User: The target is the DNA-binding protein FE036_03250: MDEAEEIKRRMLQQMQQQLEEEQRQQAEQQIVAAQKKALLRHILTSEARGRLERIRMAKPEDAEYVENQLIHLYQLGRIREKLDDEKFKILLKHLMPKKRDIKIRRV

The starting design is a 78-residue minibinder: SDSDRRIEEHLREAEYDLSPEDRAWLRARVREFRAGPNAPEAIEAIRAHFERNPPPGAAYFSYWLNQLLIAMRQALAQ

This is the structural model for those sequences.
Amino acid sequence: MDEAEEIKRRMLQQMQQQLEEEQRQQAEQQIVAAQKKALLRHILTSEARGRLERIRMAKPEDAEYVENQLIHLYQLGRIREKLDDEKFKILLKHLMPKKRDIKIRRV
Amino acid sequence: SDSDRRIEEHLREAEYDLSPEDRAWLRARVREFRAGPNAPEAIEAIRAHFERNPPPGAAYFSYWLNQLLIAMRQALAQ
Repeated sequence: MDEAEEIKRRMLQQMQQQLEEEQRQQAEQQIVAAQKKALLRHILTSEARGRLERIRMAKPEDAEYVENQLIHLYQLGRIREKLDDEKFKILLKHLMPKKRDIKIRRV
Repeated sequence: SDSDRRIEEHLREAEYDLSPEDRAWLRARVREFRAGPNAPEAIEAIRAHFERNPPPGAAYFSYWLNQLLIAMRQALAQ
């Protein structure tokens, strides 16, 4: 009766609020992806970005780690010029010396 | 957990360009988030605070803060 209609109204409001939250999450993720892409275009040449994409296809978590390390190093001024593919390969060996999580410092 | 690791990593990066006062403040909000009862409020407090008081020259801060907020919201939604 009135109680059943109130329960339905409340359920519909909860579903609407959940949809709005999902849309907000998607928009936030799109903003972050655009920020990352813009920063990486300043850090890597086109060929180096292609290598990063191949890493992402094989192991997305490794690619994300590398991307964040590159942005951090560029922010620190440790990367002064755009990295071509050869320099990027060298840096990758330092960032990923083992098949495990890499910390900023040793264990 | 993987969620805790991502939150801690993004928090460390967001803090890099912050004053010691803002670092302490942000860490306190993350502790409130981890404690549980006020987790949504902690997320919103972080977002609102730095919207009103953006650090100078902050393209890197904005990236890391958004990553932190996303990681926190994903952890809360699981």

How does it sit on the target?

Expert: It has no reliable placement, so its contacts are unknown. All structures and binding effects here are computed predictions, not measurements. Each variant is compared with the template, meaning the best design so far.

User: Is the variant with aspartate in place of Ser62 a stronger or weaker binder than the start?

Expert: Weaker, by prediction. The swap adds negative charge to the binder's helix 4, but the pose remains uncertain and offers no explanation.

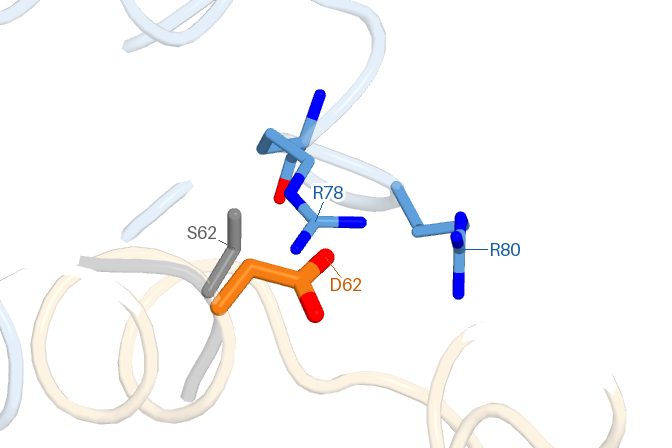
Aspartate (orange) in place of Ser62 (gray), with target Arg78 and Arg80 (blue) and the old binder laid onto the new pose. Here and below, any dashes link polar atoms that lie close in one sampled model; the description keeps to bonds found in a majority of the models.

User: What do arginine in place of Tyr60 and phenylalanine in place of Gln67 do to affinity?

Expert: They lower predicted affinity. Both lie in helix 4, the binder still finds no settled position, and neither swap can be blamed alone.

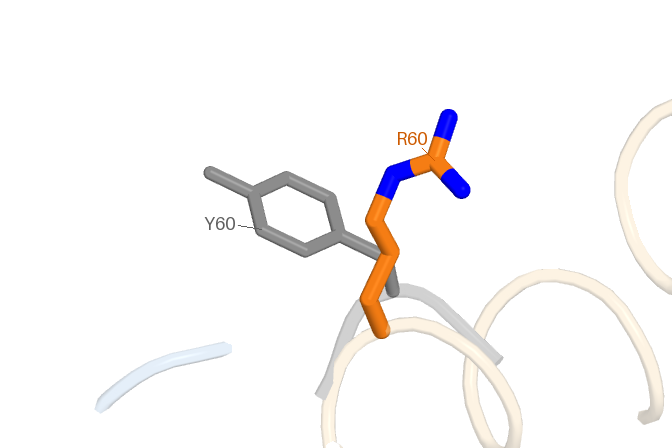
Arginine in place of Tyr60, with the old binder overlaid on the new pose.

User: Is it true that glutamine in place of Arg73 would leave binding unaffected?

Expert: No, binding is expected to drop. Helix 4 loses a positive charge, which might matter near acidic target residues, though the placement is too doubtful to tell.

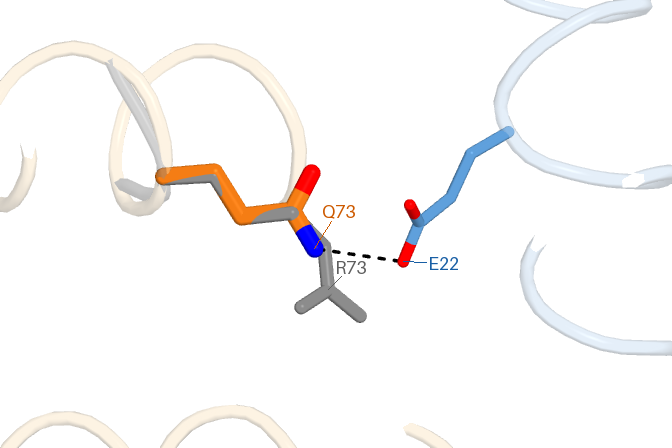
Glutamine in place of Arg73, with target Glu22 and the old binder overlaid on the new pose.

User: In which direction does arginine in place of Asn66 push binding?

Expert: Downward, in the model, again without a dependable pose. This helix 4 site may prefer a small amide to a long, charged side chain.

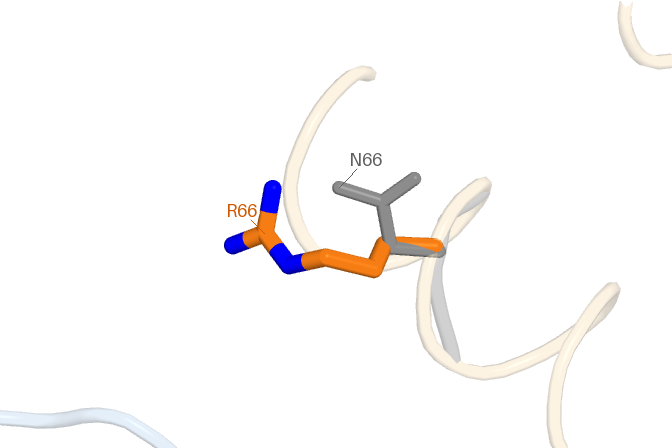
Arginine in place of Asn66, with the old binder overlaid on the new pose.

User: With tyrosine in place of Arg6, in helix 1, and leucine in place of Asn66, is the binder stronger or weaker?

Expert: It is predicted to be weaker. Leucine cannot hydrogen-bond through its side chain as asparagine can, but paired swaps and an unresolved pose leave the cause open.

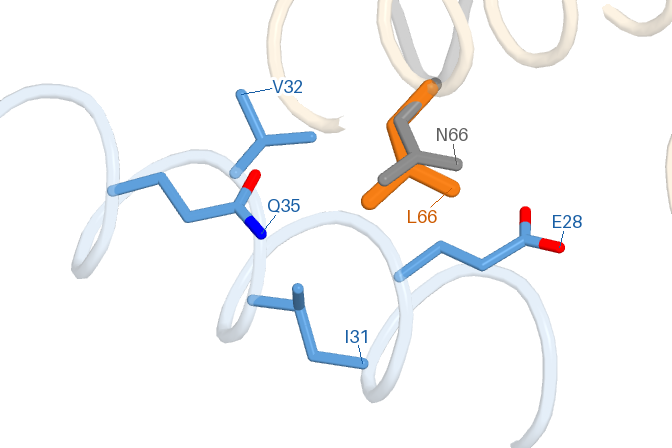
Leucine in place of Asn66, with target Glu28, Ile31, Val32 and Gln35.

User: What does serine in place of Trp64 do to affinity?

Expert: It lowers computed affinity. No contacts can be trusted here, but removing the large ring plausibly costs helix 4 a packing surface.

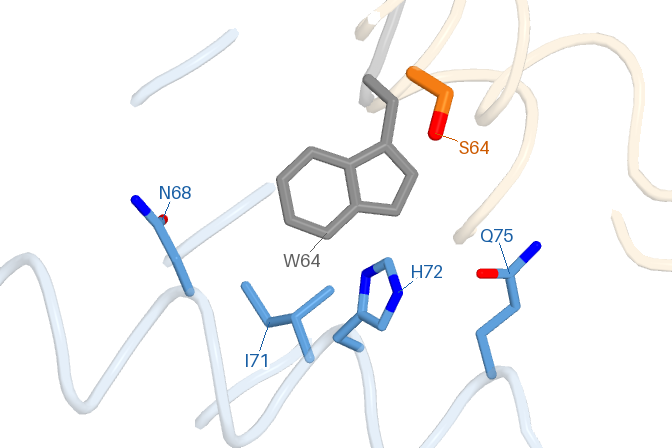
Serine in place of Trp64, with target Asn68, Ile71, His72 and Gln75.

User: Would leucine in place of neighboring Tyr63 leave binding unaffected?

Expert: No, modelled binding drops, and the start remains the template. The pose is still unclear, though leucine may be a poor substitute for tyrosine's ring and hydroxyl.

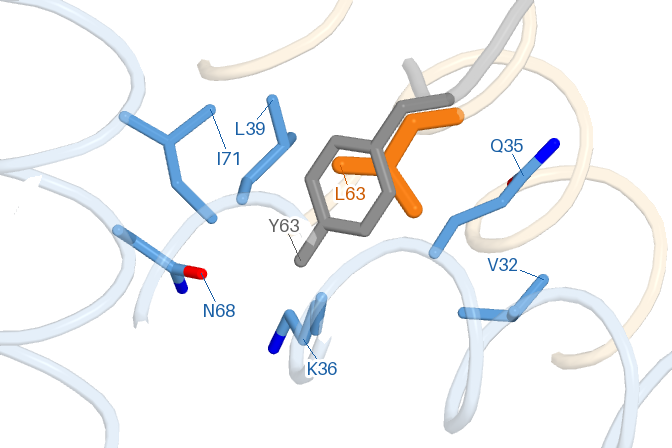
Leucine in place of Tyr63, with target Val32, Gln35, Lys36, Leu39, Asn68 and Ile71.

User: Which way do arginine in place of Pro40, in helix 3, and valine in place of Tyr60 push binding?

Expert: Sharply upward, by prediction, and this variant becomes the template. The binder now has a defined pose: its Arg40 forms a salt bridge with target Glu21, and its Val60 rests against target Tyr74 and Gln75. Compact valine may let helix 4 settle closer, while arginine may add attraction, but their contributions cannot be separated.

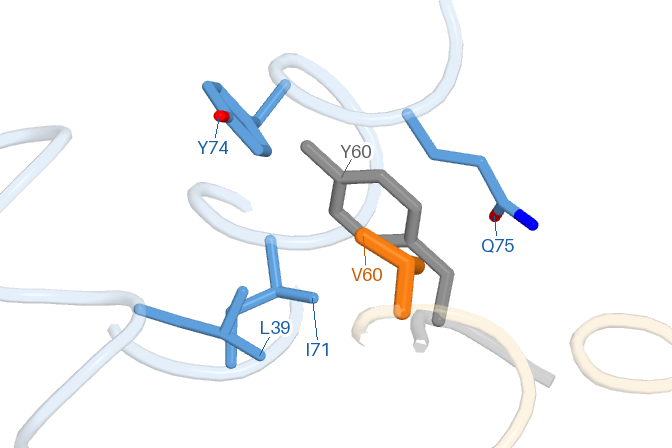
Valine in place of Tyr60, with target Leu39, Ile71, Tyr74 and Gln75.

User: Is the variant with tryptophan in place of Tyr16 and valine in place of Ala77 stronger or weaker than the template?

Expert: Tyr16, in helix 1, lies against target Gln75 and Leu76, while Ala77, in helix 4, has no consistent partner on the target. The variant is predicted to be far weaker, and the defined pose is lost. Tryptophan may be too bulky there, though valine could also contribute by destabilizing its helix.

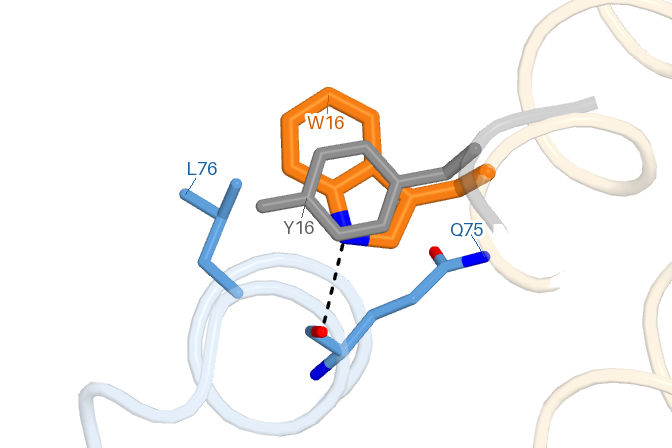
Tryptophan in place of Tyr16, with target Gln75 and Leu76.

User: What does histidine in place of Asn66 do to affinity?

Expert: Asn66 touches target Val32 and hydrogen-bonds to Gln35. The swap lowers predicted affinity. Histidine leans on target Ile31 instead, losing the hydrogen bond. A short amide probably suits Gln35 best, consistent with the arginine and leucine variants at this position.

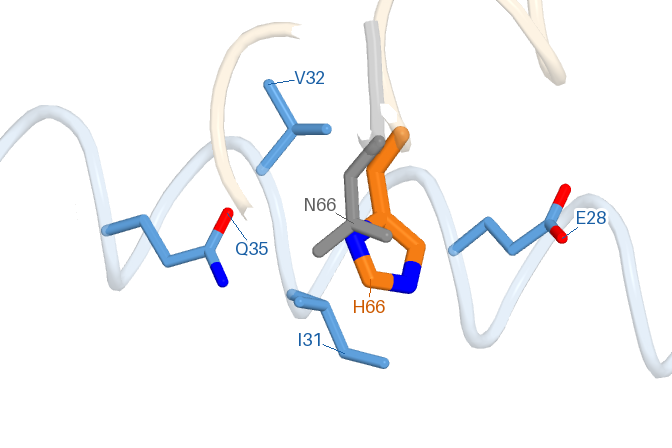
Histidine in place of Asn66, with target Glu28, Ile31, Val32 and Gln35.

User: Is it true that valine in place of Tyr16 would leave binding unaffected?

Expert: That tyrosine meets target Gln75 and Leu76. No, binding is expected to rise, and Val16 joins the template. It keeps only the Gln75 contact, so the contacts alone don't explain the gain. A smaller side chain may simply fit more easily.

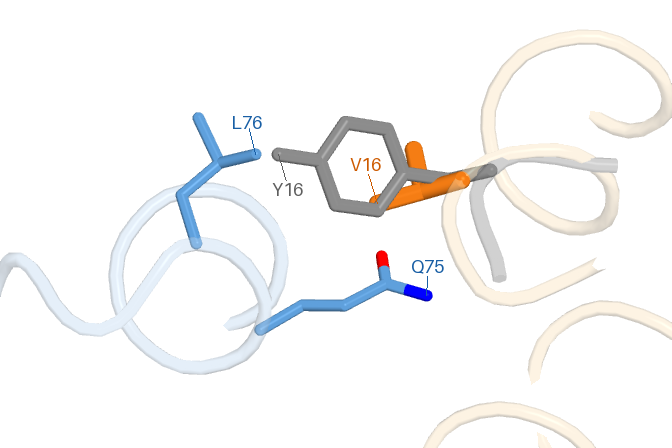
Valine in place of Tyr16, with target Gln75 and Leu76.

User: In which direction do alanine in place of Val16 and phenylalanine in place of Ile70 push binding?

Expert: Val16 touches target Gln75, and Ile70, in helix 4, nestles against target Glu28, Gln29 and Val32. Computed binding falls steeply, and the placement becomes unreliable. Alanine may be too short, the rigid ring may crowd the target helix, or both.

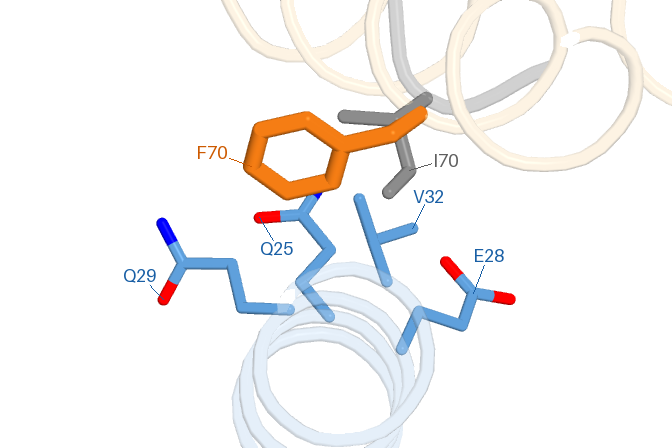
Phenylalanine in place of Ile70, with target Gln25, Glu28, Gln29 and Val32.

User: Does arginine in place of Glu13 make a stronger or weaker binder?

Expert: Glu13, in helix 1, packs against and hydrogen-bonds to target His72, and has a backbone hydrogen bond with Gln75. The variant is predicted to be stronger and becomes the template. Arginine keeps the packing and backbone bond but trades the His72 hydrogen bond for one to target Gln69. Binder Trp64 also gains contact with His72. Arginine's longer reach probably allows this arrangement.

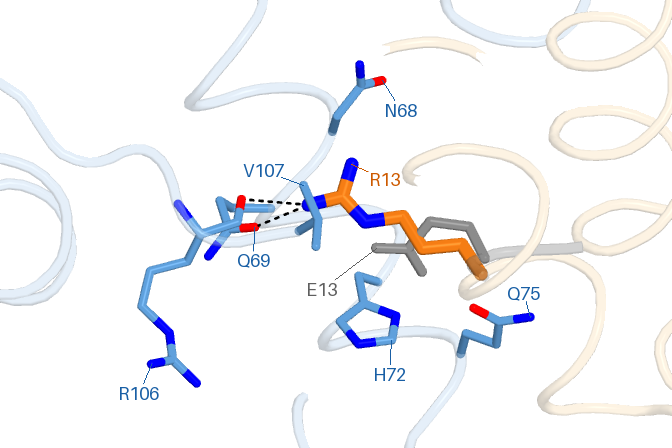
Arginine in place of Glu13, with target residues including Gln69, His72 and Gln75.

User: What does leucine in place of Arg12 do to affinity?

Expert: Arg12, in helix 1, makes no lasting target contact. Predicted affinity holds steady, so the template stays. Leucine doesn't engage the target either, which likely explains it. The salt bridge from binder Arg40 to target Glu21, absent from the current template, reappears without clear benefit.

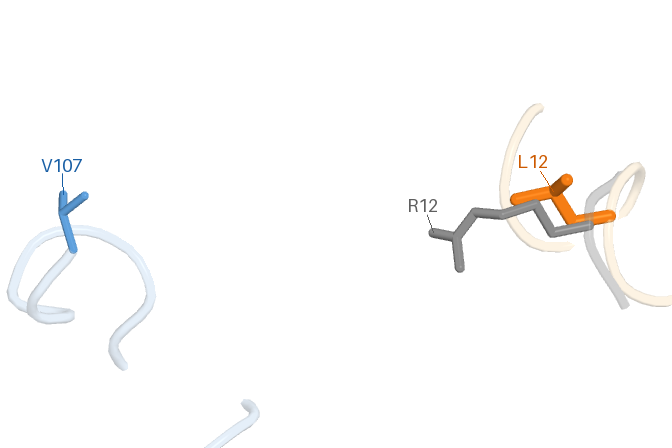
Leucine in place of Arg12, with target Val107.

User: Would methionine in place of Ile70 leave binding unaffected?

Expert: Ile70 sits against target Glu28, Gln29 and Val32. Yes, modelled binding is essentially unaffected, and isoleucine stays. Methionine covers the same residues, suggesting that a flexible nonpolar chain of similar size serves equally well.

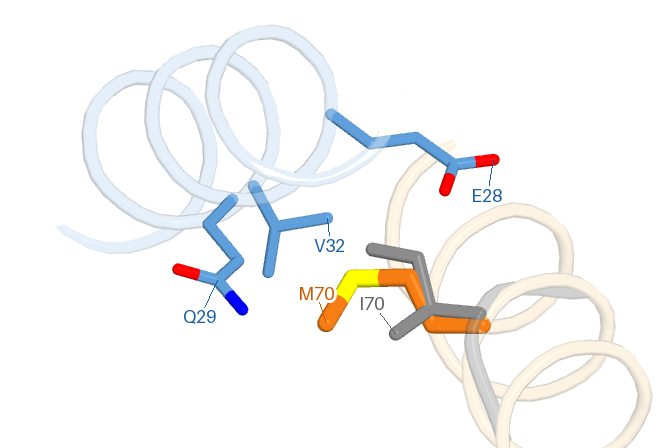
Methionine in place of Ile70, with target Glu28, Gln29 and Val32.

User: Which way does isoleucine in place of Arg13 push binding?

Expert: Arg13 hydrogen-bonds to target Gln69, lies against His72 and has the backbone bond with Gln75. Predicted binding goes downward. Isoleucine preserves the His72 and Gln75 contacts but cannot bond to Gln69, the likely reason for the loss.

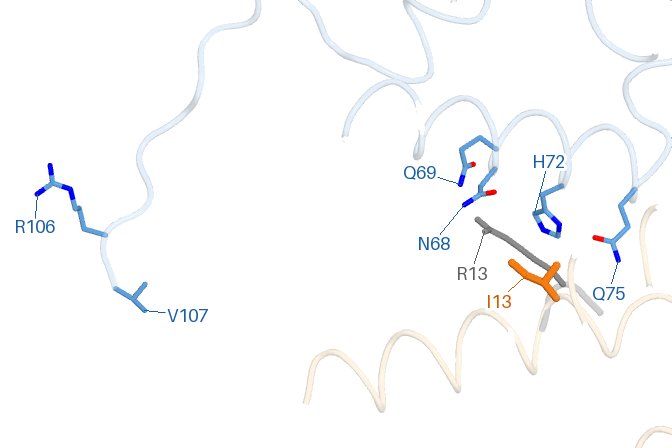
Isoleucine in place of Arg13, with target residues including Gln69, His72 and Gln75.

User: Which design ranks best overall?

Expert: The one carrying Arg13, Val16, Arg40 and Val60. It has a confidently modelled interface and is predicted to bind far better than the start.

Its sequence is: SDSDRRIEEHLRRAEVDLSPEDRAWLRARVREFRAGPNAREAIEAIRAHFERNPPPGAAVFSYWLNQLLIAMRQALAQ

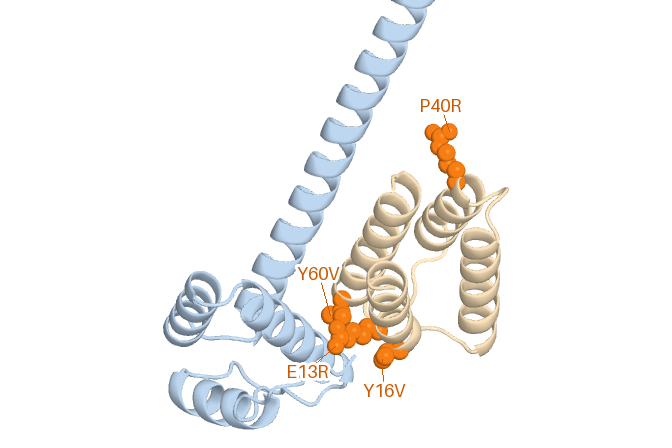
The whole final complex, with the target pale blue, the binder pale orange and side chains that differ from the start as orange spheres.

User: What does this target want from a binder?

Expert: The predictions favor an interface built on binder helix 4, with aromatics at its center. Tyr63 spans target Val32, Gln35, Lys36, Leu39 and Ile71 and hydrogen-bonds to Asn68. Binder Trp64 covers target Asn68, Ile71 and His72 and bonds to Gln75. Flanking them, modest nonpolar side chains fit: valine at 60, and isoleucine or methionine at 70.

Small polar Ser62 and Asn66 bond to target Gln35, while binder Gln67 touches target Val32 and binder Arg73 pairs with target Glu28. On helix 1, the predictions favor a long hydrogen-bond donor at 13 and compact valine at 16, beside Asp17, which bonds to target Gln75. Binder Arg40 is retained, though its salt bridge comes and goes.

Avoid shrinking the central aromatics, making position 62 acidic, replacing Asn66 with something larger, or removing the arginines at 13 and 73. Large rings at 16 look unfavorable, and possibly at 60 and 70 too, although the evidence at those two comes only from paired swaps.